# Nanobody variants against a bacterial phosphotransferase IIA component

The target is a putative N,N'-diacetylchitobiose-specific phosphotransferase enzyme IIA component from bacteria.

Target sequence: MMSEVETAIFAIITSAGEARASLYEALEKARAGQMVESQQCMSQADMQLRTAHDVQTDLITRDLNGSLPMSLLLVHAQDQLMTTMSEQSLIEQMILLIRDMEVKRGK

Starting nanobody, numbered sequentially along the chain: EVQLVESGGGLVQPGRSLTLSCAASGFTLSDAYMGWYRQAPGKQRELVAAIVDGSTGYADSVKGRFTISRDNAKNSIYLQMNSLRPEDTALYYCAAVELGPFDSSYWGQGTQVTVSS

In silico complex, binder last:
Amino acid sequence: MMSEVETAIFAIITSAGEARASLYEALEKARAGQMVESQQCMSQADMQLRTAHDVQTDLITRDLNGSLPMSLLLVHAQDQLMTTMSEQSLIEQMILLIRDMEVKRGK
Amino acid sequence: EVQLVESGGGLVQPGRSLTLSCAASGFTLSDAYMGWYRQAPGKQRELVAAIVDGSTGYADSVKGRFTISRDNAKNSIYLQMNSLRPEDTALYYCAAVELGPFDSSYWGQGTQVTVSS
Repeated sequence: MMSEVETAIFAIITSAGEARASLYEALEKARAGQMVESQQCMSQADMQLRTAHDVQTDLITRDLNGSLPMSLLLVHAQDQLMTTMSEQSLIEQMILLIRDMEVKRGK
Repeated sequence: EVQLVESGGGLVQPGRSLTLSCAASGFTLSDAYMGWYRQAPGKQRELVAAIVDGSTGYADSVKGRFTISRDNAKNSIYLQMNSLRPEDTALYYCAAVELGPFDSSYWGQGTQVTVSS
């Protein structure tokens, strides 16, 4: 049990961190007009966030028997996941806004 | 500047052993969370082993065969891989996490392990 929690914590933190990096790269690509590359980065971030979420879901499923101890580190991992998911939503909206502004400028 | 440099990969026969090393610089390992990932061609990268807050954890596919360890004096971590199988063939990456309000993750370039006759 303890070893499974440790791997889950590490996996959530690393996947969320990589997703966050991809999200900000996607925004930079969109600002530079590289919309195809931007979408590739957004898709990679989404995949990494789904991976982290699957790990979180597995932990919740195992905790149905009440055996999973809460720790501050597990809470920290959860915080990294949730803040990155929030950033995904915001960056998605920013990219849509950039695209809308480019269409208006081109028309 | 943080760097992680993996070494020790190579071609080995099934059933044999191999030890991977990851040397860290610009980074104090005693305060970090470290792990090993691997990625086979055409597959997603998967976590193999981690050291978190002094405790170790392993993927089910390598439990009992692989051991992660840390040597703070050499600022290094290791992955001892025993009873190697063809499905262990992959590019192996060292990863480190420094905790903060936004965690920092660091990755090595990878070292290739090929298990084949």

All structures here, and every gain, loss or lack of change in binding, are computed rather than measured.

## The surface facing target T7 and F10

What happens when G57S gives a CDR2 glycine a small polar side chain?

Result: The substitution is predicted to weaken binding, and the starting design remains the parent. G57 only grazes target T7, and the serine variant cannot be placed reliably on the target. The position may need glycine's small size or backbone freedom, but there are no new contacts to judge by.

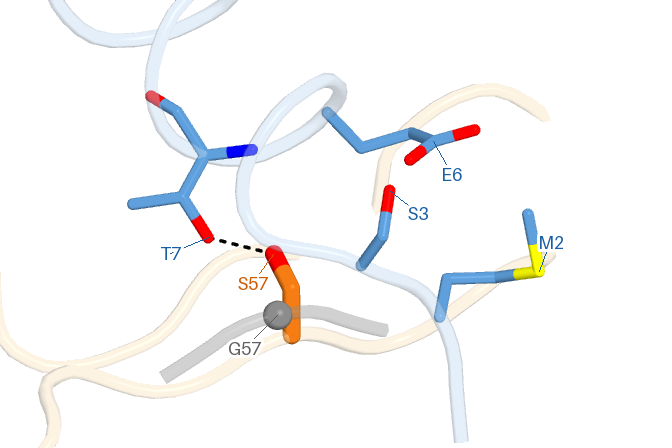
G57S beside target M2, S3, E6 and T7, with the old side chain in gray, the new one in orange and target residues in blue. Only one of the repeated predictions is pictured each time, with dashes for its possible hydrogen bonds; the description keeps to bonds found in a majority of the models.

How does the binder respond to G35R/L99D, which puts charges into CDR1 and CDR3?

Result: Predicted binding is greatly reduced. In the parent, G35 lightly touches target F10, and L99 brushes target I13, L73 and H76. The variant has no dependable pose. Burying charge against this largely nonpolar surface is probably costly, though either substitution could be responsible.

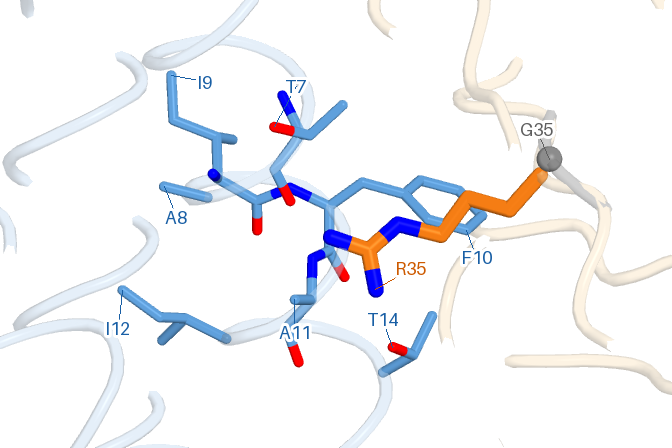
G35R laid onto the parent's pose, near target T7, F10, A11 and T14.

What about A95M, a longer nonpolar side chain at the base of CDR3?

Result: This variant is predicted to diminish binding. A95 rests against target F10, whereas methionine leaves the binder's placement uncertain. One reading is that the space beside the aromatic ring is too shallow for so long a chain.

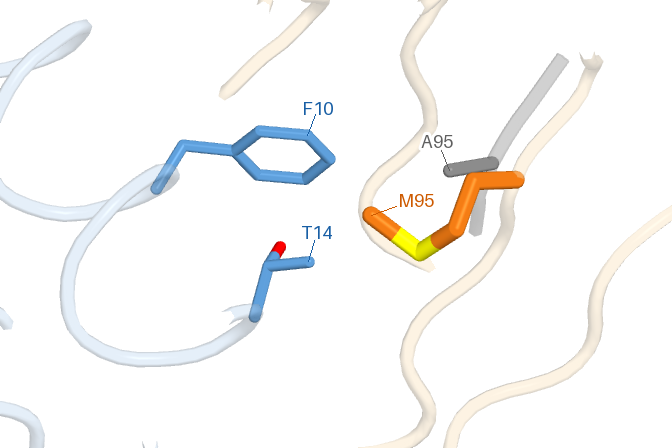
A95M with target F10 and T14.

What follows when Y33P exchanges a CDR1 tyrosine for proline?

Result: Y33P is predicted to strengthen binding, and the variant becomes the parent. Y33 lies against target F10 and L73. P33 keeps only the F10 contact, while binder A50 gains one with target T7. The compact proline may let this face settle more closely, or may steady the loop by restricting its backbone.

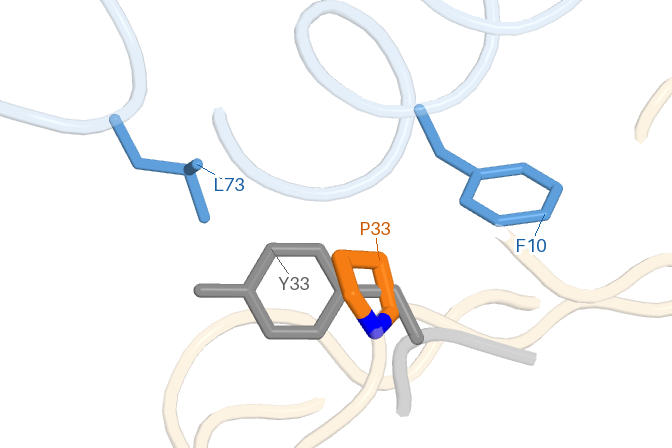
Y33P with target F10 and L73.

## CDR3 and the neighbouring loops

What does D103I do by trading a CDR3 carboxylate for a branched hydrocarbon?

Result: It is predicted to destabilize the complex severely. D103 hydrogen-bonds to target H76 and has a backbone hydrogen bond with target Q80. Isoleucine touches both residues but makes neither bond. Binder P101 also loses its backbone bond with Q80, and F102 leaves target R20, suggesting that the aspartate's polar contacts position this whole stretch of loop.

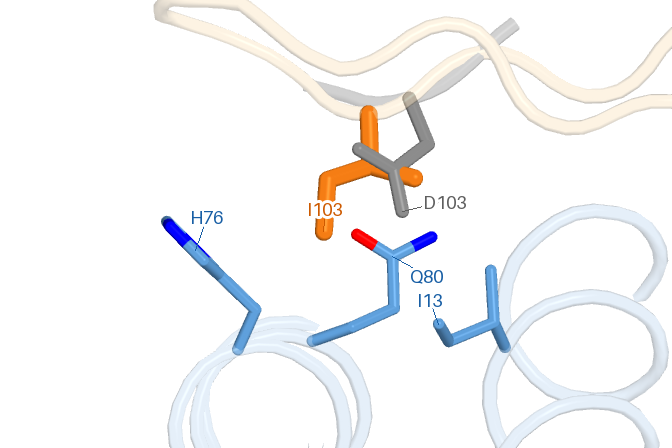
D103I with target I13, H76 and Q80.

How does A96M, near the start of CDR3, fare?

Result: The substitution is predicted to be strongly deleterious. A96 has no persistent contact with the target, and the variant yields no trustworthy pose, so contacts do not explain the loss. This position usually points into the nanobody's own core, where methionine might disturb the support for CDR3.

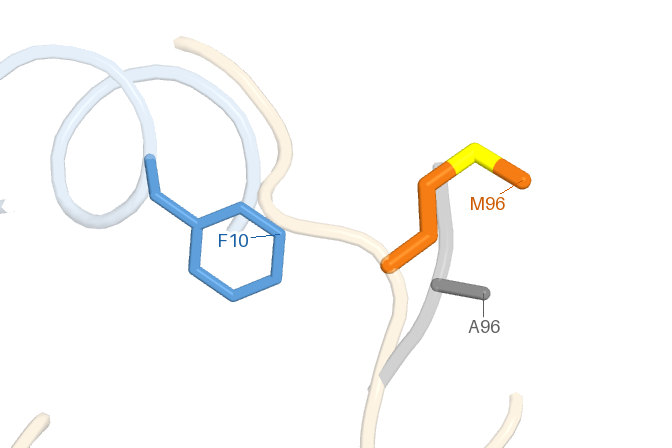
A96M superimposed on the parent's pose, with target F10.

Suppose D53W/G100S enlarges a residue in each of CDR2 and CDR3: which way does binding move?

Result: Predicted binding is reduced. W53 presses against target L73, which D53 only skims, but neighbouring binder V52 loses target I9. S100, like the glycine, stays at the fringe of target H76 and Q80. Tryptophan may displace its neighbour, or serine may strain the loop; the pair cannot distinguish these.

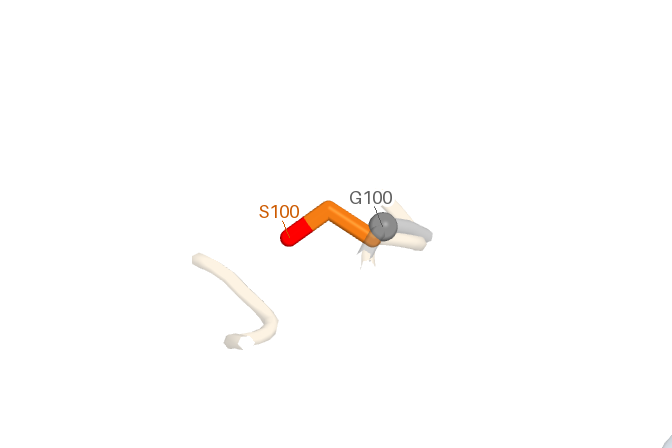
G100S, with no target residue near enough to be drawn.

What if the CDR3 aspartate becomes proline, in D103P?

Result: D103P is predicted to weaken binding. Proline still meets target Q80 but gives up target H76 and the aspartate's hydrogen bonds. The backbone bond between binder P101 and Q80 goes too, and V52 loses target I9 and L73. Two different nonpolar replacements thus point to a need for hydrogen bonding here.

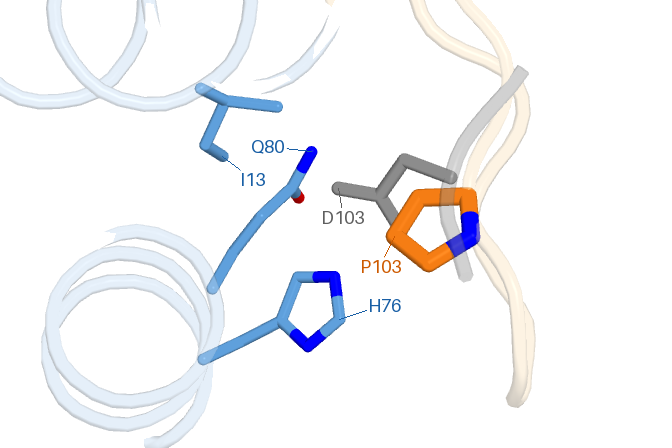
D103P with target I13, H76 and Q80.

How does A95V, a short branched side chain at the base of CDR3, compare with the parent?

Result: Valine is predicted to boost binding and is carried forward. Like alanine, it sits against target F10, while binder W107 loses its contact with target T14, so the contacts alone do not account for the gain. Valine plausibly fills a small space beside the ring that cannot hold methionine.

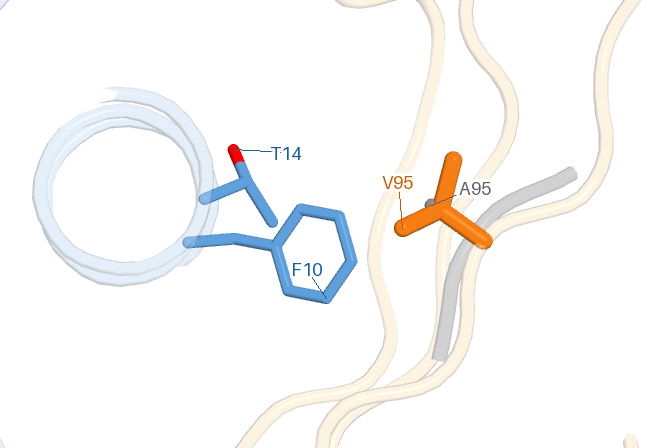
A95V with target F10 and T14.

What comes of M34L/S105I, which places branched nonpolar residues in CDR1 and CDR3?

Result: Predicted binding is improved, and both substitutions enter the parent. Position 34 remains marginal to target F10. Where S105 hardly reaches target T14, I105 lies across target I13, T14 and G17. Glycine leaves a hollow on a helix surface that a nonpolar side chain can cover, an appealing explanation, although S105I is never tested alone. Elsewhere, binder S55 gains a hydrogen bond to target E6 and L99 settles on target H76, while the salt bridge from binder R45 to target E18 is lost.

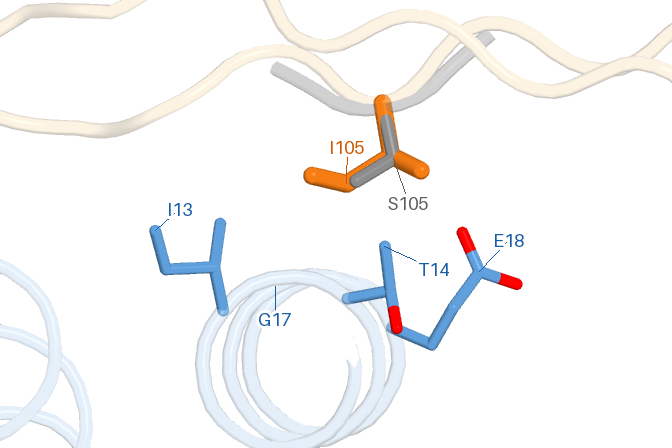
S105I with target I13, T14, G17 and E18.

## CDR1, CDR2 and the target's N-terminal end

What is the effect of G57K/Y58F, adding a positive charge and removing a hydroxyl in CDR2?

Result: The pair is predicted to diminish binding sharply. Unlike the glycine, K57 lies against target M2 and S3 and forms a salt bridge with target E6. However, F58 lacks the backbone hydrogen bond between Y58 and target E4, and binder L47, A50 and V52 lose target A11, T7 and I9, respectively. The new charge pair seems to come at the cost of close packing along the helix.

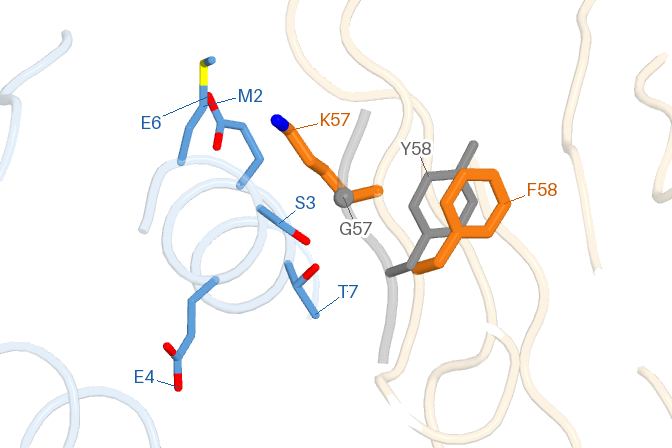
G57K/Y58F with target M2, S3, E4, E6 and T7.

Does shortening a CDR1 side chain with L34A matter?

Result: L34A is predicted to be neutral, and the parent keeps leucine. Either residue makes only glancing contact with target F10. Binder A50 loses target T7 and S55 loses its hydrogen bond to target E6, so neither interaction appears essential.

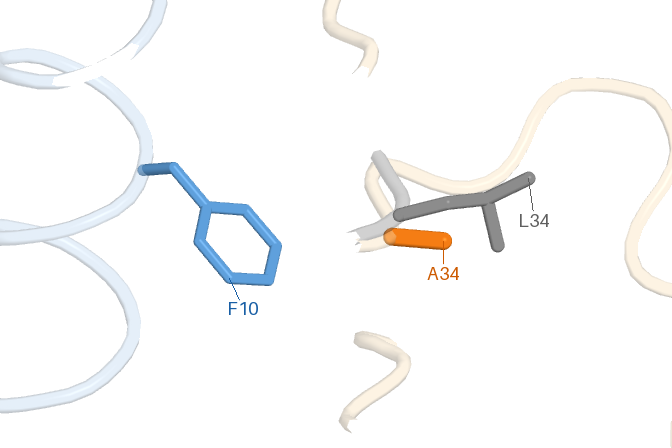
L34A with target F10.

Where does P33T/G57S, with a new hydroxyl in both CDR1 and CDR2, leave the complex?

Result: Predicted binding falls steeply. T33 retains proline's contact with target F10, and S57 touches target S3 and hydrogen-bonds to target T7. Meanwhile binder A50, V52 and D53 lose target T7, I9 and L73, respectively. Since G57S alone is unfavorable in the starting design, a side chain here may prop CDR2 away from the target, though losing proline could contribute.

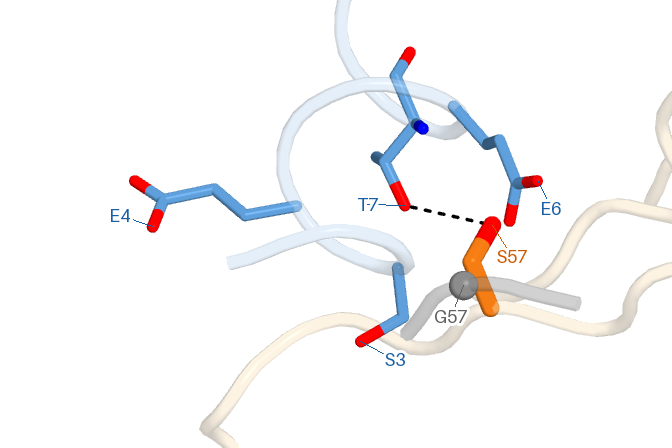
G57S with target S3, E4, E6 and T7.

What happens with V52W/S55K, two larger side chains in CDR2?

Result: Together they are predicted to destabilize the complex. W52 keeps valine's contacts with target I9, F10 and L73 and exchanges target E6 for M2. K55 replaces serine's hydrogen bond to E6 with a salt bridge and reaches target M1 and M2. Yet binder Y37, A50 and D53 lose target F10, T7 and L73, respectively, as though the added bulk shifts the central fit.

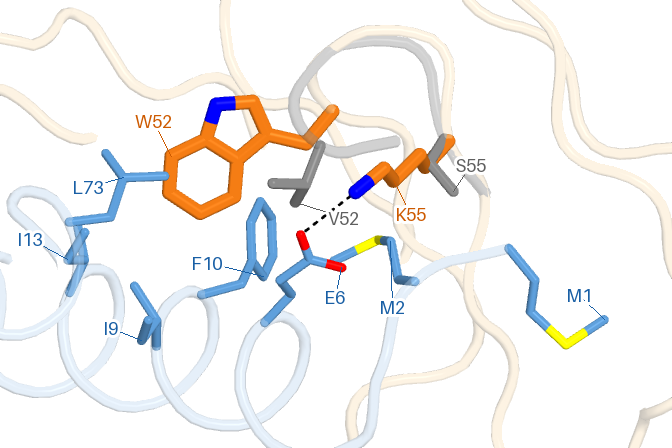
V52W/S55K with the parent laid onto the new pose, among target M1, M2, E6, I9, F10 and L73.

## The centre and edges of the interface

How does V97N/F102D, making two CDR3 residues polar, turn out?

Result: The variant is predicted to be highly deleterious. V97 contacts target F10 and I13; N97 keeps I13 and hydrogen-bonds to target H76 but loses F10. F102 leans on target R20, whereas D102 finds no lasting partner despite its complementary charge. Binder D103 also loses its backbone bond with target Q80. Lost packing at either substituted position could explain the drop.

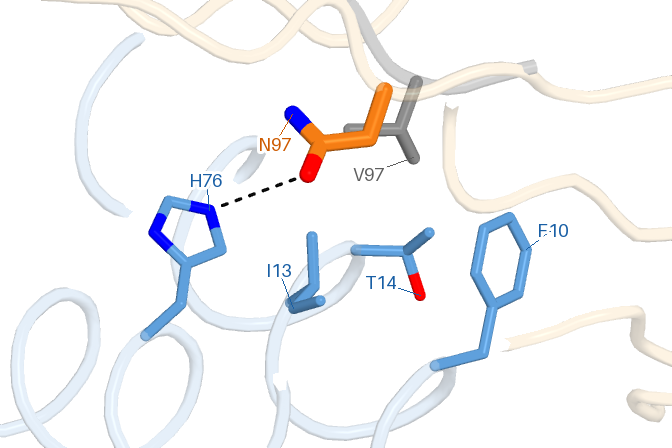
V97N with target F10, I13, T14 and H76.

And A32Y/L34A, which enlarges one CDR1 residue and shrinks another?

Result: Predicted binding is essentially unchanged, so the parent stays. Neither alanine nor tyrosine at 32 engages the target, and position 34 still only brushes target F10. The contacts lost with L34A alone disappear again, along with that between binder L99 and target H76, at no evident cost.

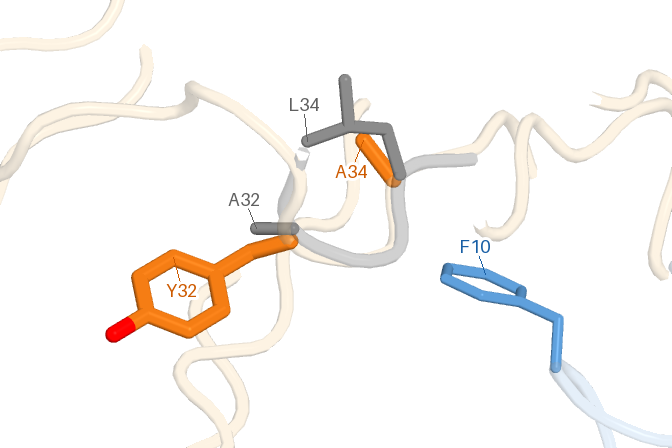
A32Y/L34A with target F10.

What does a longer, uncharged polar residue in CDR2 do in S55Q?

Result: The substitution is predicted to be neutral and is not kept. Glutamine stays against target E6 without serine's hydrogen bond. Binder Y58 loses its backbone bond with target E4, and binder D60 comes near that like-charged residue. This edge may be exposed enough for water to soften such changes.

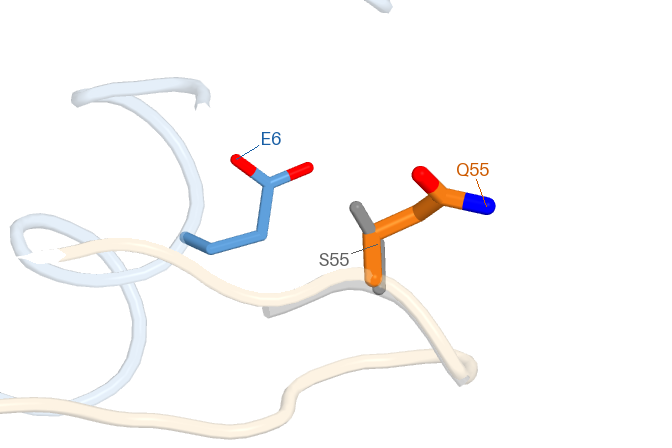
S55Q with target E6.

What should we expect from two aromatic substitutions in CDR3, V95F/P101W?

Result: They are predicted to weaken binding greatly. F95 adds target T14 to valine's contact with target F10, and W101 preserves the backbone hydrogen bond with target Q80, so the contacts offer no clear cause. Crowding at 95 would agree with the methionine variant, but losing proline's rigidity at 101 may matter as well.

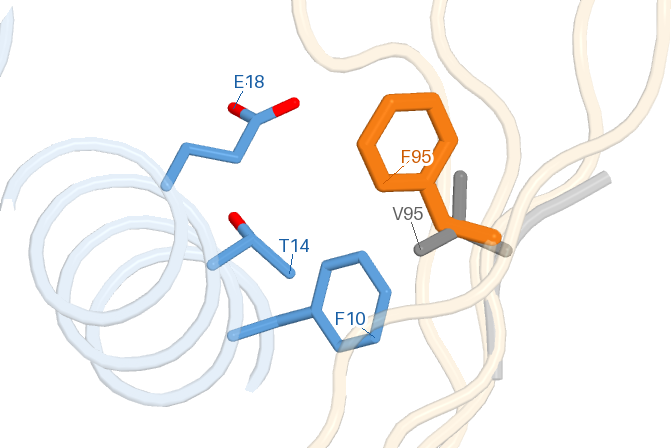
V95F with target F10, T14 and E18.

How does T56R, a positive charge in CDR2, affect the complex?

Result: Predicted binding stays about the same, and the parent retains threonine. T56 skims target E4 and E6, and R56 is just as peripheral to target S3 and E6. No salt bridge forms, suggesting that merely placing a positive charge near these glutamates adds little.

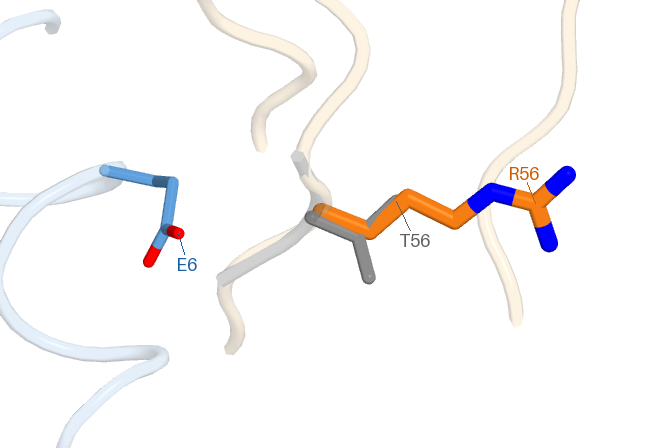
T56R with target E6.

## What the target wants from a binder

The best design carries Y33P/M34L/A95V/S105I. It is predicted to bind far better than the starting nanobody, and its interface is modelled with confidence.

Its sequence: EVQLVESGGGLVQPGRSLTLSCAASGFTLSDAPLGWYRQAPGKQRELVAAIVDGSTGYADSVKGRFTISRDNAKNSIYLQMNSLRPEDTALYYCVAVELGPFDSIYWGQGTQVTVSS

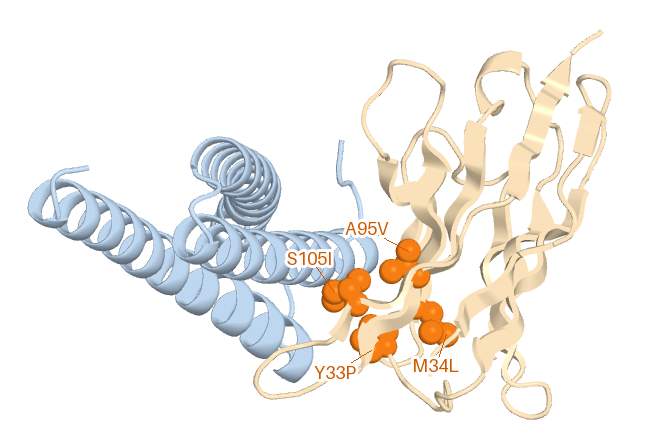
The whole final complex, with the target in pale blue, the binder in pale orange and side chains that differ from the start as orange spheres.

The predictions favor a close, largely nonpolar fit around target F10, supplied by binder P33, Y37, L47, A50, V52, V95 and V97. Size matters: proline is preferred to tyrosine at 33, and valine to both alanine and methionine at 95. Farther along the helix, the favored design lays the branched I105 over target I13, T14 and G17, with binder Y37 hydrogen-bonding to target T14 and W107 to target E18.

At target H76 and Q80, the predictions favor hydrogen bonding from an aspartate at binder 103, in a loop that retains P101 and holds F102 against target R20. Binder positions 32, 34, 55 and 56 tolerate at least some change.

The models argue against a side chain at binder 57, long or bulky residues at 95 and 96, and nonpolar replacements at 103. Less directly, the paired substitutions warn against extra bulk in CDR2 and against charged or polar residues facing the nonpolar centre. Salt bridges are a poor guide here, since the one from binder R45 to target E18 returns in several variants with weaker predicted binding and is absent from the best. The predictions favor preserving the central packing over adding polar contacts at the rim.